The target is an N-acetylmuramoyl-L-alanine amidase domain-containing protein, from a family known for cleaving bacterial cell wall peptidoglycan. The binding site lies mostly on loops, including a long N-terminal stretch, beside a helix bearing aromatic and lysine side chains.

Target sequence: MKFNRKYELGNNEGSSQLATHQYIIIHDTGNDNNKGINSGRNEAIYMSNHWQNAYTHAIVDDNDIYIVGTPPYVAYGAGAIANQRSPFQIELAHVNSQARFNKSYKMYIEAIKYFAKKYNIPLTLDTSGNGIKSHLWVSENIWGDHTDPYGYLKKWGISKAQLIKDLGAKTAKNNDYYDRALQVRAKTKVSRYRDLSFKRKVDTFPKGTLFDIYATIKYKNITRFKLANGLFITSNKAYVKRLK

Starting nanobody (VHH) sequence: EVQLVESGGGLVQPGGSLRLSCAASGFSISDDVSIHWVRRAPGKGEELVARIMPKYGKTYYADSVKGRFTISADISKNTAYLQMNSLRVEDTAVYYCARDNLYDDDDEPFDFFFHWGQGTLVTVSS

Modelled complex:
């Protein structure tokens, strides 16, 4: 992932307050008058020269991720309350073709996920609690009158449902599954399967059964436990308890 | 291996001055990085004091230290400095040097103050 820091605020510019690590706030620039080859760079230059009005930490186009505000210092993107809660706010710059949008959107998602991981912020979109927040969510739940980024995303074929999928918003389900184990105990009935999708059940074991785990296999956004005989069981913490 | 070593702390009277040093190794301070001074006062959390991007000659200061503290860098010595003037009792803290890890592509949680040294104690008292 490539960050361009040439336009990062300095020389008594921007806020020196540290944000709490609650929200990543996502925006688009809303500027269809600036969608040419240098749209992200132009937005970064403008924002860095007018930071007293508003600025975010990053602006992304199909060329670069431009840093303006320094994470995790407060930026001026979404009103005082939301700003104080956000170590990273990002703007999607407008572009003038589907090919440029697809590349910029990929970089936008990658940057969001990068900073969410860095600040231990869930990838859940527009829910209560910590997570990824659209400027629309901030406006509806805290303060403001903005609707971004959904209109611009929709213009280029990205629904909210698609955005949730691309963020991997089921990170909470990954926390519901063990990432490794050597031995688990069944907390309820546990079945063994031939396949990772759990379509081909073999048998079922009662509560209290011990399972020795040969490997932990990634499957979509969750894990499965592989047994020495090649069968799979759930790694869901609701169904098994890790002993080792 | 990235290392930052702070020095120059001590006991000083109110109105006095100290110069802190942050010697870096394992990277160049002329890279696309920021070097930070952060302090922890007794009973308080972390406070950014100042930062510098030596590549671009850009600096930042907390409002509490503007006009009194100056951050600088000497690229040839791979060292950042904090010149602290007109010191007040409220400036008493352990001062840490840190590098941002904005470009570090590891799986660990982002800790903006990830590369802490042991810190250097500054005590301002009469």
């Amino acid at each position: 992932m490539k960050f361009n820091r040439k336009y990062e605020l300095g020389n008594n510019e921007g806020s020196s307050q540290l944000a709490t690590h609650q929200y990543i706030i996502i925006h688009d620039t809303g500027n269809d008058n600036n969608k040419g080859i240098n749209s992200g760079r132009n937005e970064a230059i403008y924002m860095s020269n007018h930071w007293q009005n508003a600025y975010t930490h990053a602006i992304v186009d199909d060329n670069d991720i431009y840093i303006v505000g320094t994470p995790p210092y407060v930026a001026y993107g979404a009103g005082a309350i939301a700003n104080q809660r956000s170590p990273f706010q990002i703007e999607l710059a407008h572009v003038n073709s589907q090919a440029r949008f697809n590349k910029s959107y990929k970089m936008y998602i990658e940057a969001i996920k990068y900073f969410a991981k860095k600040y231990n912020i869930p990838l859940t979109l527009d829910t209560s609690g910590n997570g990824i927040k659209s400027h629309l969510w901030v406006s509806e739940n805290i303060w403001g009158d903005h609707t971004d980024p959904y209109g611009y995303l929709k213009k280029w074929g990205i629904s909210k449902a698609q955005l949730i999928k691309d963020l991997g918003a089921k990170t909470a389900k990954n926390n519901d599954y063990y990432d490794r184990a050597l031995q688990v105990r069944a907390k309820t009935k546990v079945s063994r399967y031939r396949d990772l999708s759990f379509k081909r059940k073999v048998d079922t074991f009662p509560k209290g059964t011990l399972f020795d785990i040969y490997a932990t296999i990634k499957y979509k956004n969750i894990t499965r436990f592989k047994l020495a005989n090649g069968l799979f069981i759930t790694s869901n913490k609701a169904y098994v308890k890790r002993l080792k | 291996e990235v290392q930052l070593v702070e020095s120059g702390g001590g006991l000083v009277q109110p109105g006095g001055s100290l110069r802190l040093s942050c010697a870096a190794s394992g990277f160049s301070i002329s890279d696309d990085v920021s070097i930070h001074w952060v302090r922890r006062a007794p009973g308080k959390g972390e406070e950014l004091v100042a930062r510098i991007m030596p590549k671009y000659g850009k600096t930042y200061y907390a409002d509490s230290v503007k006009g009194r503290f100056t951050i600088s860098a000497d690229i040839s010595k791979n060292t950042a400095y904090l010149q602290m003037n007109s010191l007040r009792v409220e400036d008493t803290a352990v001062y840490y040097c840190a590098r941002d890890n904005l470009y570090d592509d590891d799986d660990e949680p982002f800790d903006f103050f990830f590369h802490w040294g042991q810190g250097t104690l500054v005590t301002v008292s009469s």

All structures and outcomes here are a computational model's predictions, unverified by experiment. Residues are numbered sequentially along each chain, and every substitution is in the binder.

The first round combined E108S and F110S in CDR3 and was predicted to be helpful. F110 had rested against target K118 and Y119. Serine gave up that packing but kept the main-chain hydrogen bond to K118, while position 108 lost only a glancing contact. Elsewhere, binder D106 lost its salt bridge to target K118, but binder L48 and Y60 reached target S16 and G14, which may have outweighed the losses. This variant became the current lead.

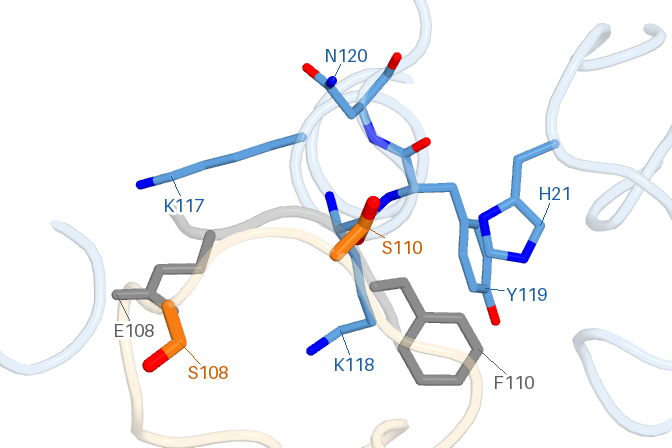
F110S and E108S near target K118 and Y119, with old side chains in gray, new ones in orange and target residues in blue. Here and below, any dashes link polar atoms that lie close in one sampled model; only those that persist from model to model count as bonds in the text.

Next came F27Y and V33T in CDR1, a pair expected to hurt. Position 27 made no lasting contact either way, and position 33 still only grazed target R5. The damage was probably indirect: binder D32 lost its backbone hydrogen bond to target R5, and binder H36 let go of target Y73, although binder R51 gained a salt bridge to target E8.

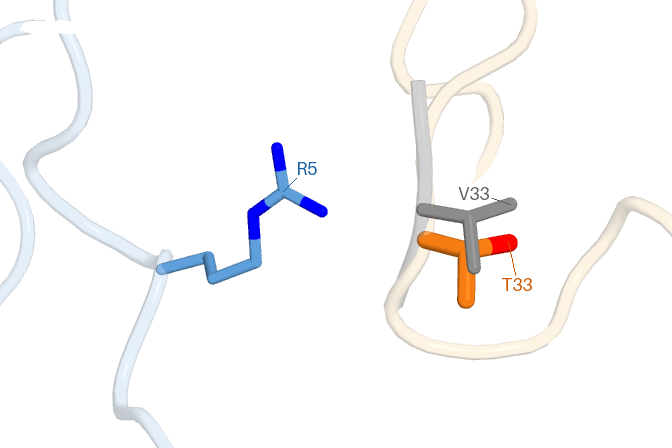
V33T beside target R5.

D100K and S110R, both in CDR3, were predicted to be very harmful. The model could not place this variant reliably. D100 had formed a salt bridge with target R5, so lysine would set like charges together, and arginine at 110 would add positive charge near target K118. Repulsion is plausible at either spot.

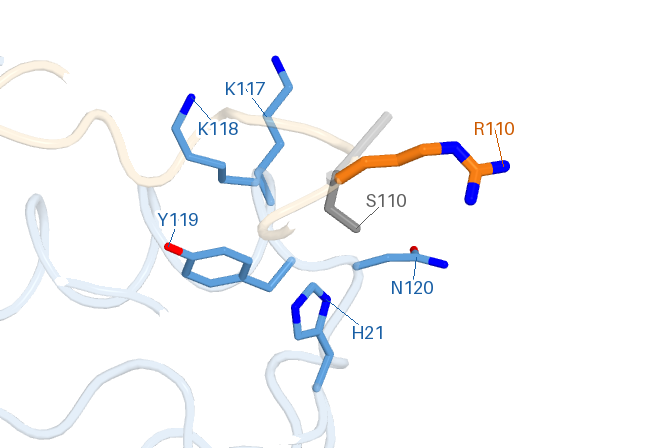
S110R, overlaid on the earlier pose, near target K117, K118 and Y119.

The fourth round paired D31K in CDR1 with Y56W in CDR2 and was expected to hurt. No dependable binding geometry emerged. D31 had made no stable contact, whereas Y56 had lain against target R5 and K6. The larger indole may have fitted poorly there, or the charge reversal may have been unwelcome near this basic patch.

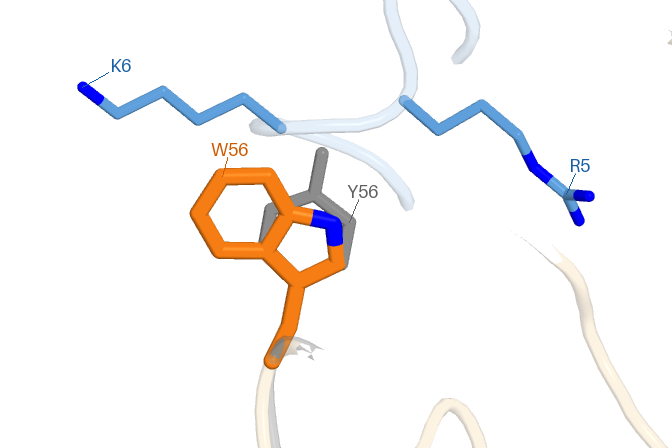
Y56W, overlaid on the earlier pose, beside target R5 and K6.

Combining Y56Q with N101Y in CDR3 was predicted to be strongly harmful, and the binder's placement became uncertain. Glutamine removed the ring that had supported target R5 and K6. N101 had nestled against target K118 while its backbone bonded to target Y114 and K118, an arrangement that a bulky tyrosine could have disturbed.

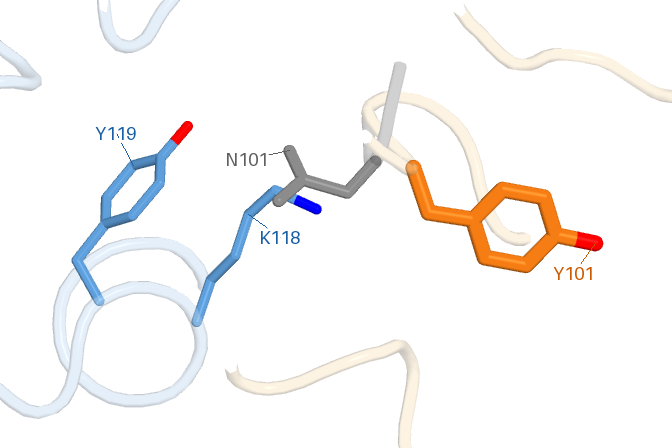
N101Y near target K118 and Y119.

S28V in CDR1 and D105E in CDR3 were together expected to hurt. Position 28 stayed out of the interface, and the longer glutamate merely brushed target Y114. These local contacts explain little, but elsewhere binder D107 lost its salt bridge to target K117, and binder Y60 no longer leaned on target G14.

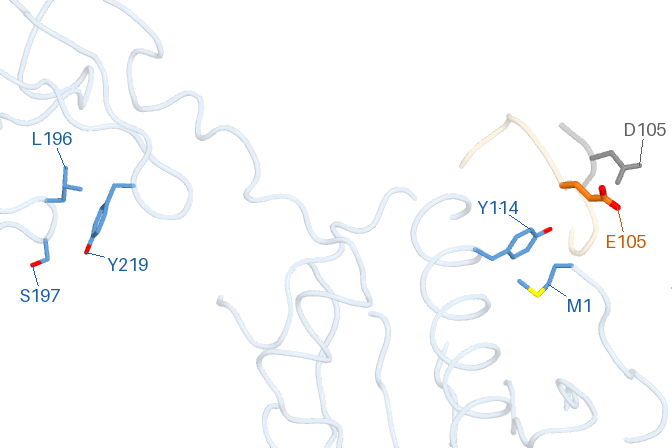
D105E with target M1, Y114 and Y219.

For Y56R with D100S, the prediction was a very harmful effect. No reliable complex was obtained. Serine could not reproduce the salt bridge from D100 to target R5, and arginine replaced a neutral ring beside target R5 and K6. Both substitutions made the binder more positive opposite a positive surface, a likely reason for the result.

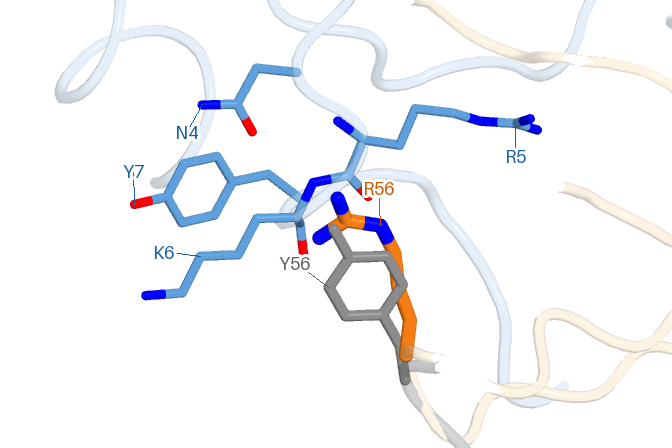
Y56R, overlaid on the earlier pose, among target N4, R5, K6 and Y7.

Round eight brought Y56N and D107S, which were predicted to be harmful. Asparagine offers much less packing surface than tyrosine, and serine removed the CDR3 charge that had paired with target K117. With no trustworthy structure for the variant, either loss could have been responsible.

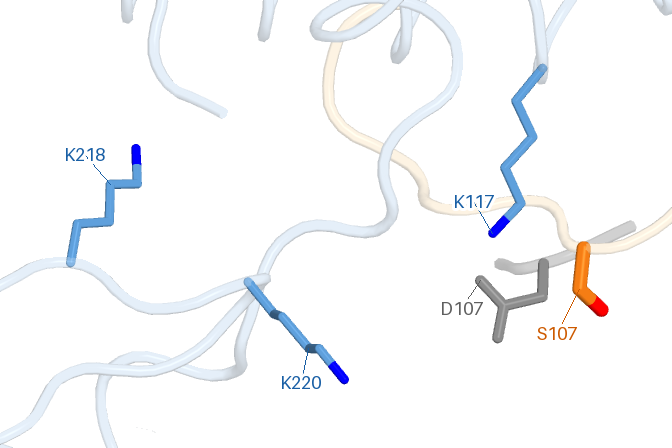
D107S near target K117, K218 and K220.

Two CDR3 substitutions, Y103N and S110Y, were expected to hurt. Asparagine preserved the hydrogen bond to the backbone of target F3 but lost the ring's contact with target R5. Tyrosine at 110 only skimmed target K118, without the main-chain bond that serine had made. The binder also shifted, giving up its contacts with target G14 and S16.

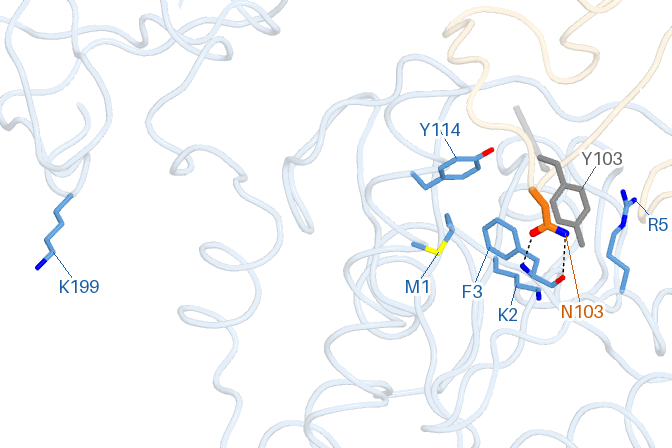
Y103N near target F3, R5 and Y114.

The tenth round, D32L in CDR1 with D107N, was predicted to be harmful and left the binding mode unresolved. D32 had sat against target R5 and bonded to it through the backbone, while D107 had paired with target K117. Each substitution removed an acid next to a basic residue, which probably weakened the electrostatic match.

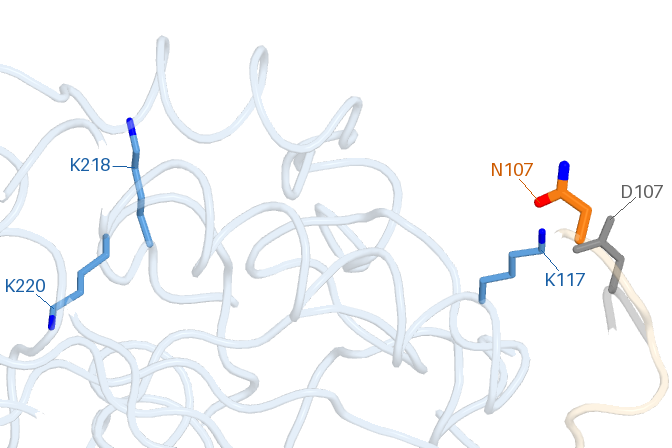
D107N near target K117, K218 and K220.

N101L and S110W were likewise expected to hurt. Both original residues had made backbone hydrogen bonds to target K118. Larger, greasier side chains may have changed how CDR3 met the helix, though the variant could not be positioned well enough to tell.

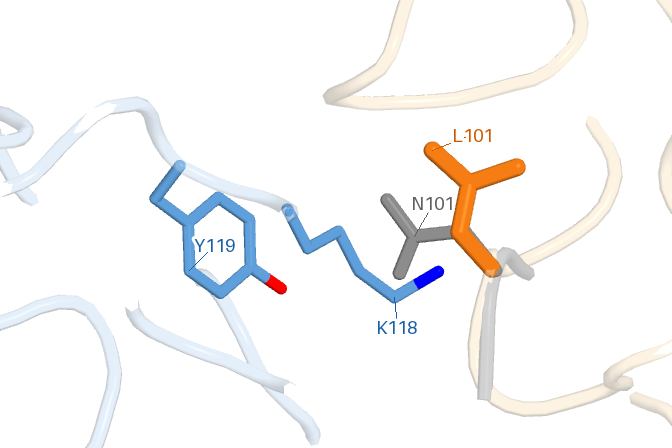
N101L beside target K118 and Y119.

S34W in CDR1, together with D105G, was predicted to be helpful. Serine had scarcely reached target R5, whereas tryptophan hydrogen-bonded to target E8 and lay against E8 and G10. An indole offers both a broad face and a hydrogen bond donor, which plausibly suited this loop. Position 105 made no lasting contact before or after, although glycine's flexibility may have contributed. The binder shifted, losing the contact of its M53 with target E8 and the bond from its T59 to target N12. Both substitutions entered the current lead.

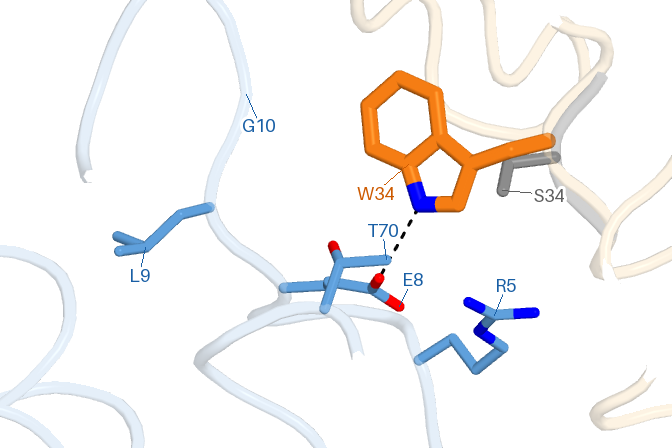
S34W near target R5, E8 and G10.

Round thirteen added V33W and S108Q and was expected to help. Neither new side chain gripped the target: W33 grazed target R5 as valine had, and Q108 lost a faint contact with target K118. The benefit may have come from an accompanying shift in pose. Binder K58 settled against target E8, binder Y103 against target F3, and the backbone of binder L102 bonded to target Y114, at the cost of some packing on target T70 and G14. The pair was carried forward.

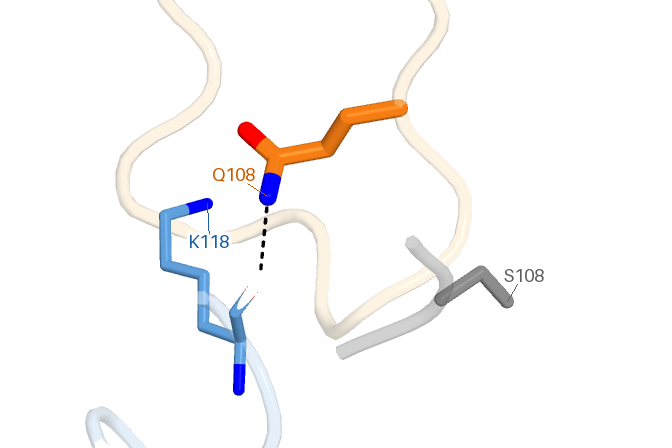
S108Q near target K118, with the old binder overlaid on the new pose.

D32Q with K58Y in CDR2 was expected to hurt considerably. Glutamine kept the contacts with target R5 and added hydrogen bonds to the target backbone at F3 and R5, but it lacked the negative charge. Tyrosine retained contacts with target K6 and G10 while losing lysine's hold on target E8. The pose moved, and contacts with target Y114 and K117 were lost. The added bonds apparently could not offset the losses, perhaps because two well-placed charges were gone.

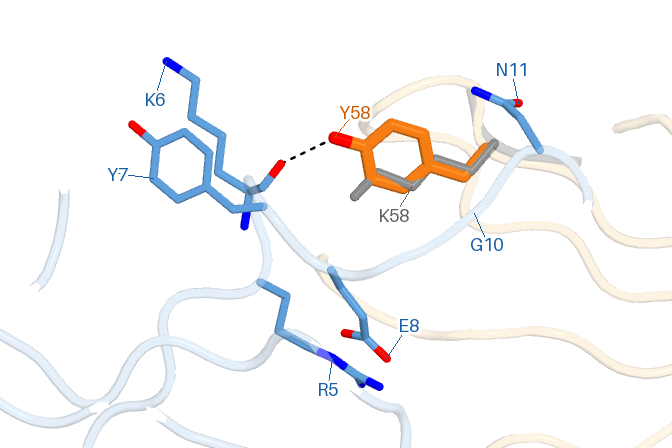
K58Y near target K6, E8 and G10.

The best design overall came from round thirteen and carried V33W, S34W, D105G, E108Q and F110S relative to the start. It was predicted to be far better than the starting nanobody, with moderate confidence in its modelled interface.

Final sequence: EVQLVESGGGLVQPGGSLRLSCAASGFSISDDWWIHWVRRAPGKGEELVARIMPKYGKTYYADSVKGRFTISADISKNTAYLQMNSLRVEDTAVYYCARDNLYDGDDQPSDFFFHWGQGTLVTVSS

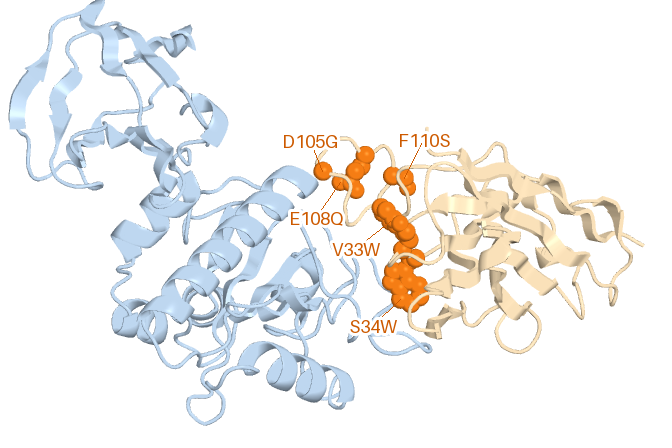
The final complex, with the target in pale blue, the binder in pale orange and side chains that differ from the start as orange spheres.

Taken together, the predictions favored a binder that surrounded target R5 with acids at 32 and 100 and with packing side chains at M53, Y56 and L102. Along target E8 and G10, they favored tryptophan at binder position 34 and lysine at 58, with binder residues 59 to 61 holding the next stretch of loop. In CDR3, aromatic Y103 met target F3, while the backbone of residues 101 to 104 bonded to target Y114 and K118. Asparagine at 101 and a small serine at 110 accompanied the best results.

Because substitutions came in pairs, individual effects remain inferences. With that caution, the predictions argued against replacing binder Y56 or K58, removing the acids at 32, 100 or 107, adding bulk at 101 or 110, and bringing positive charge toward target R5 or K118.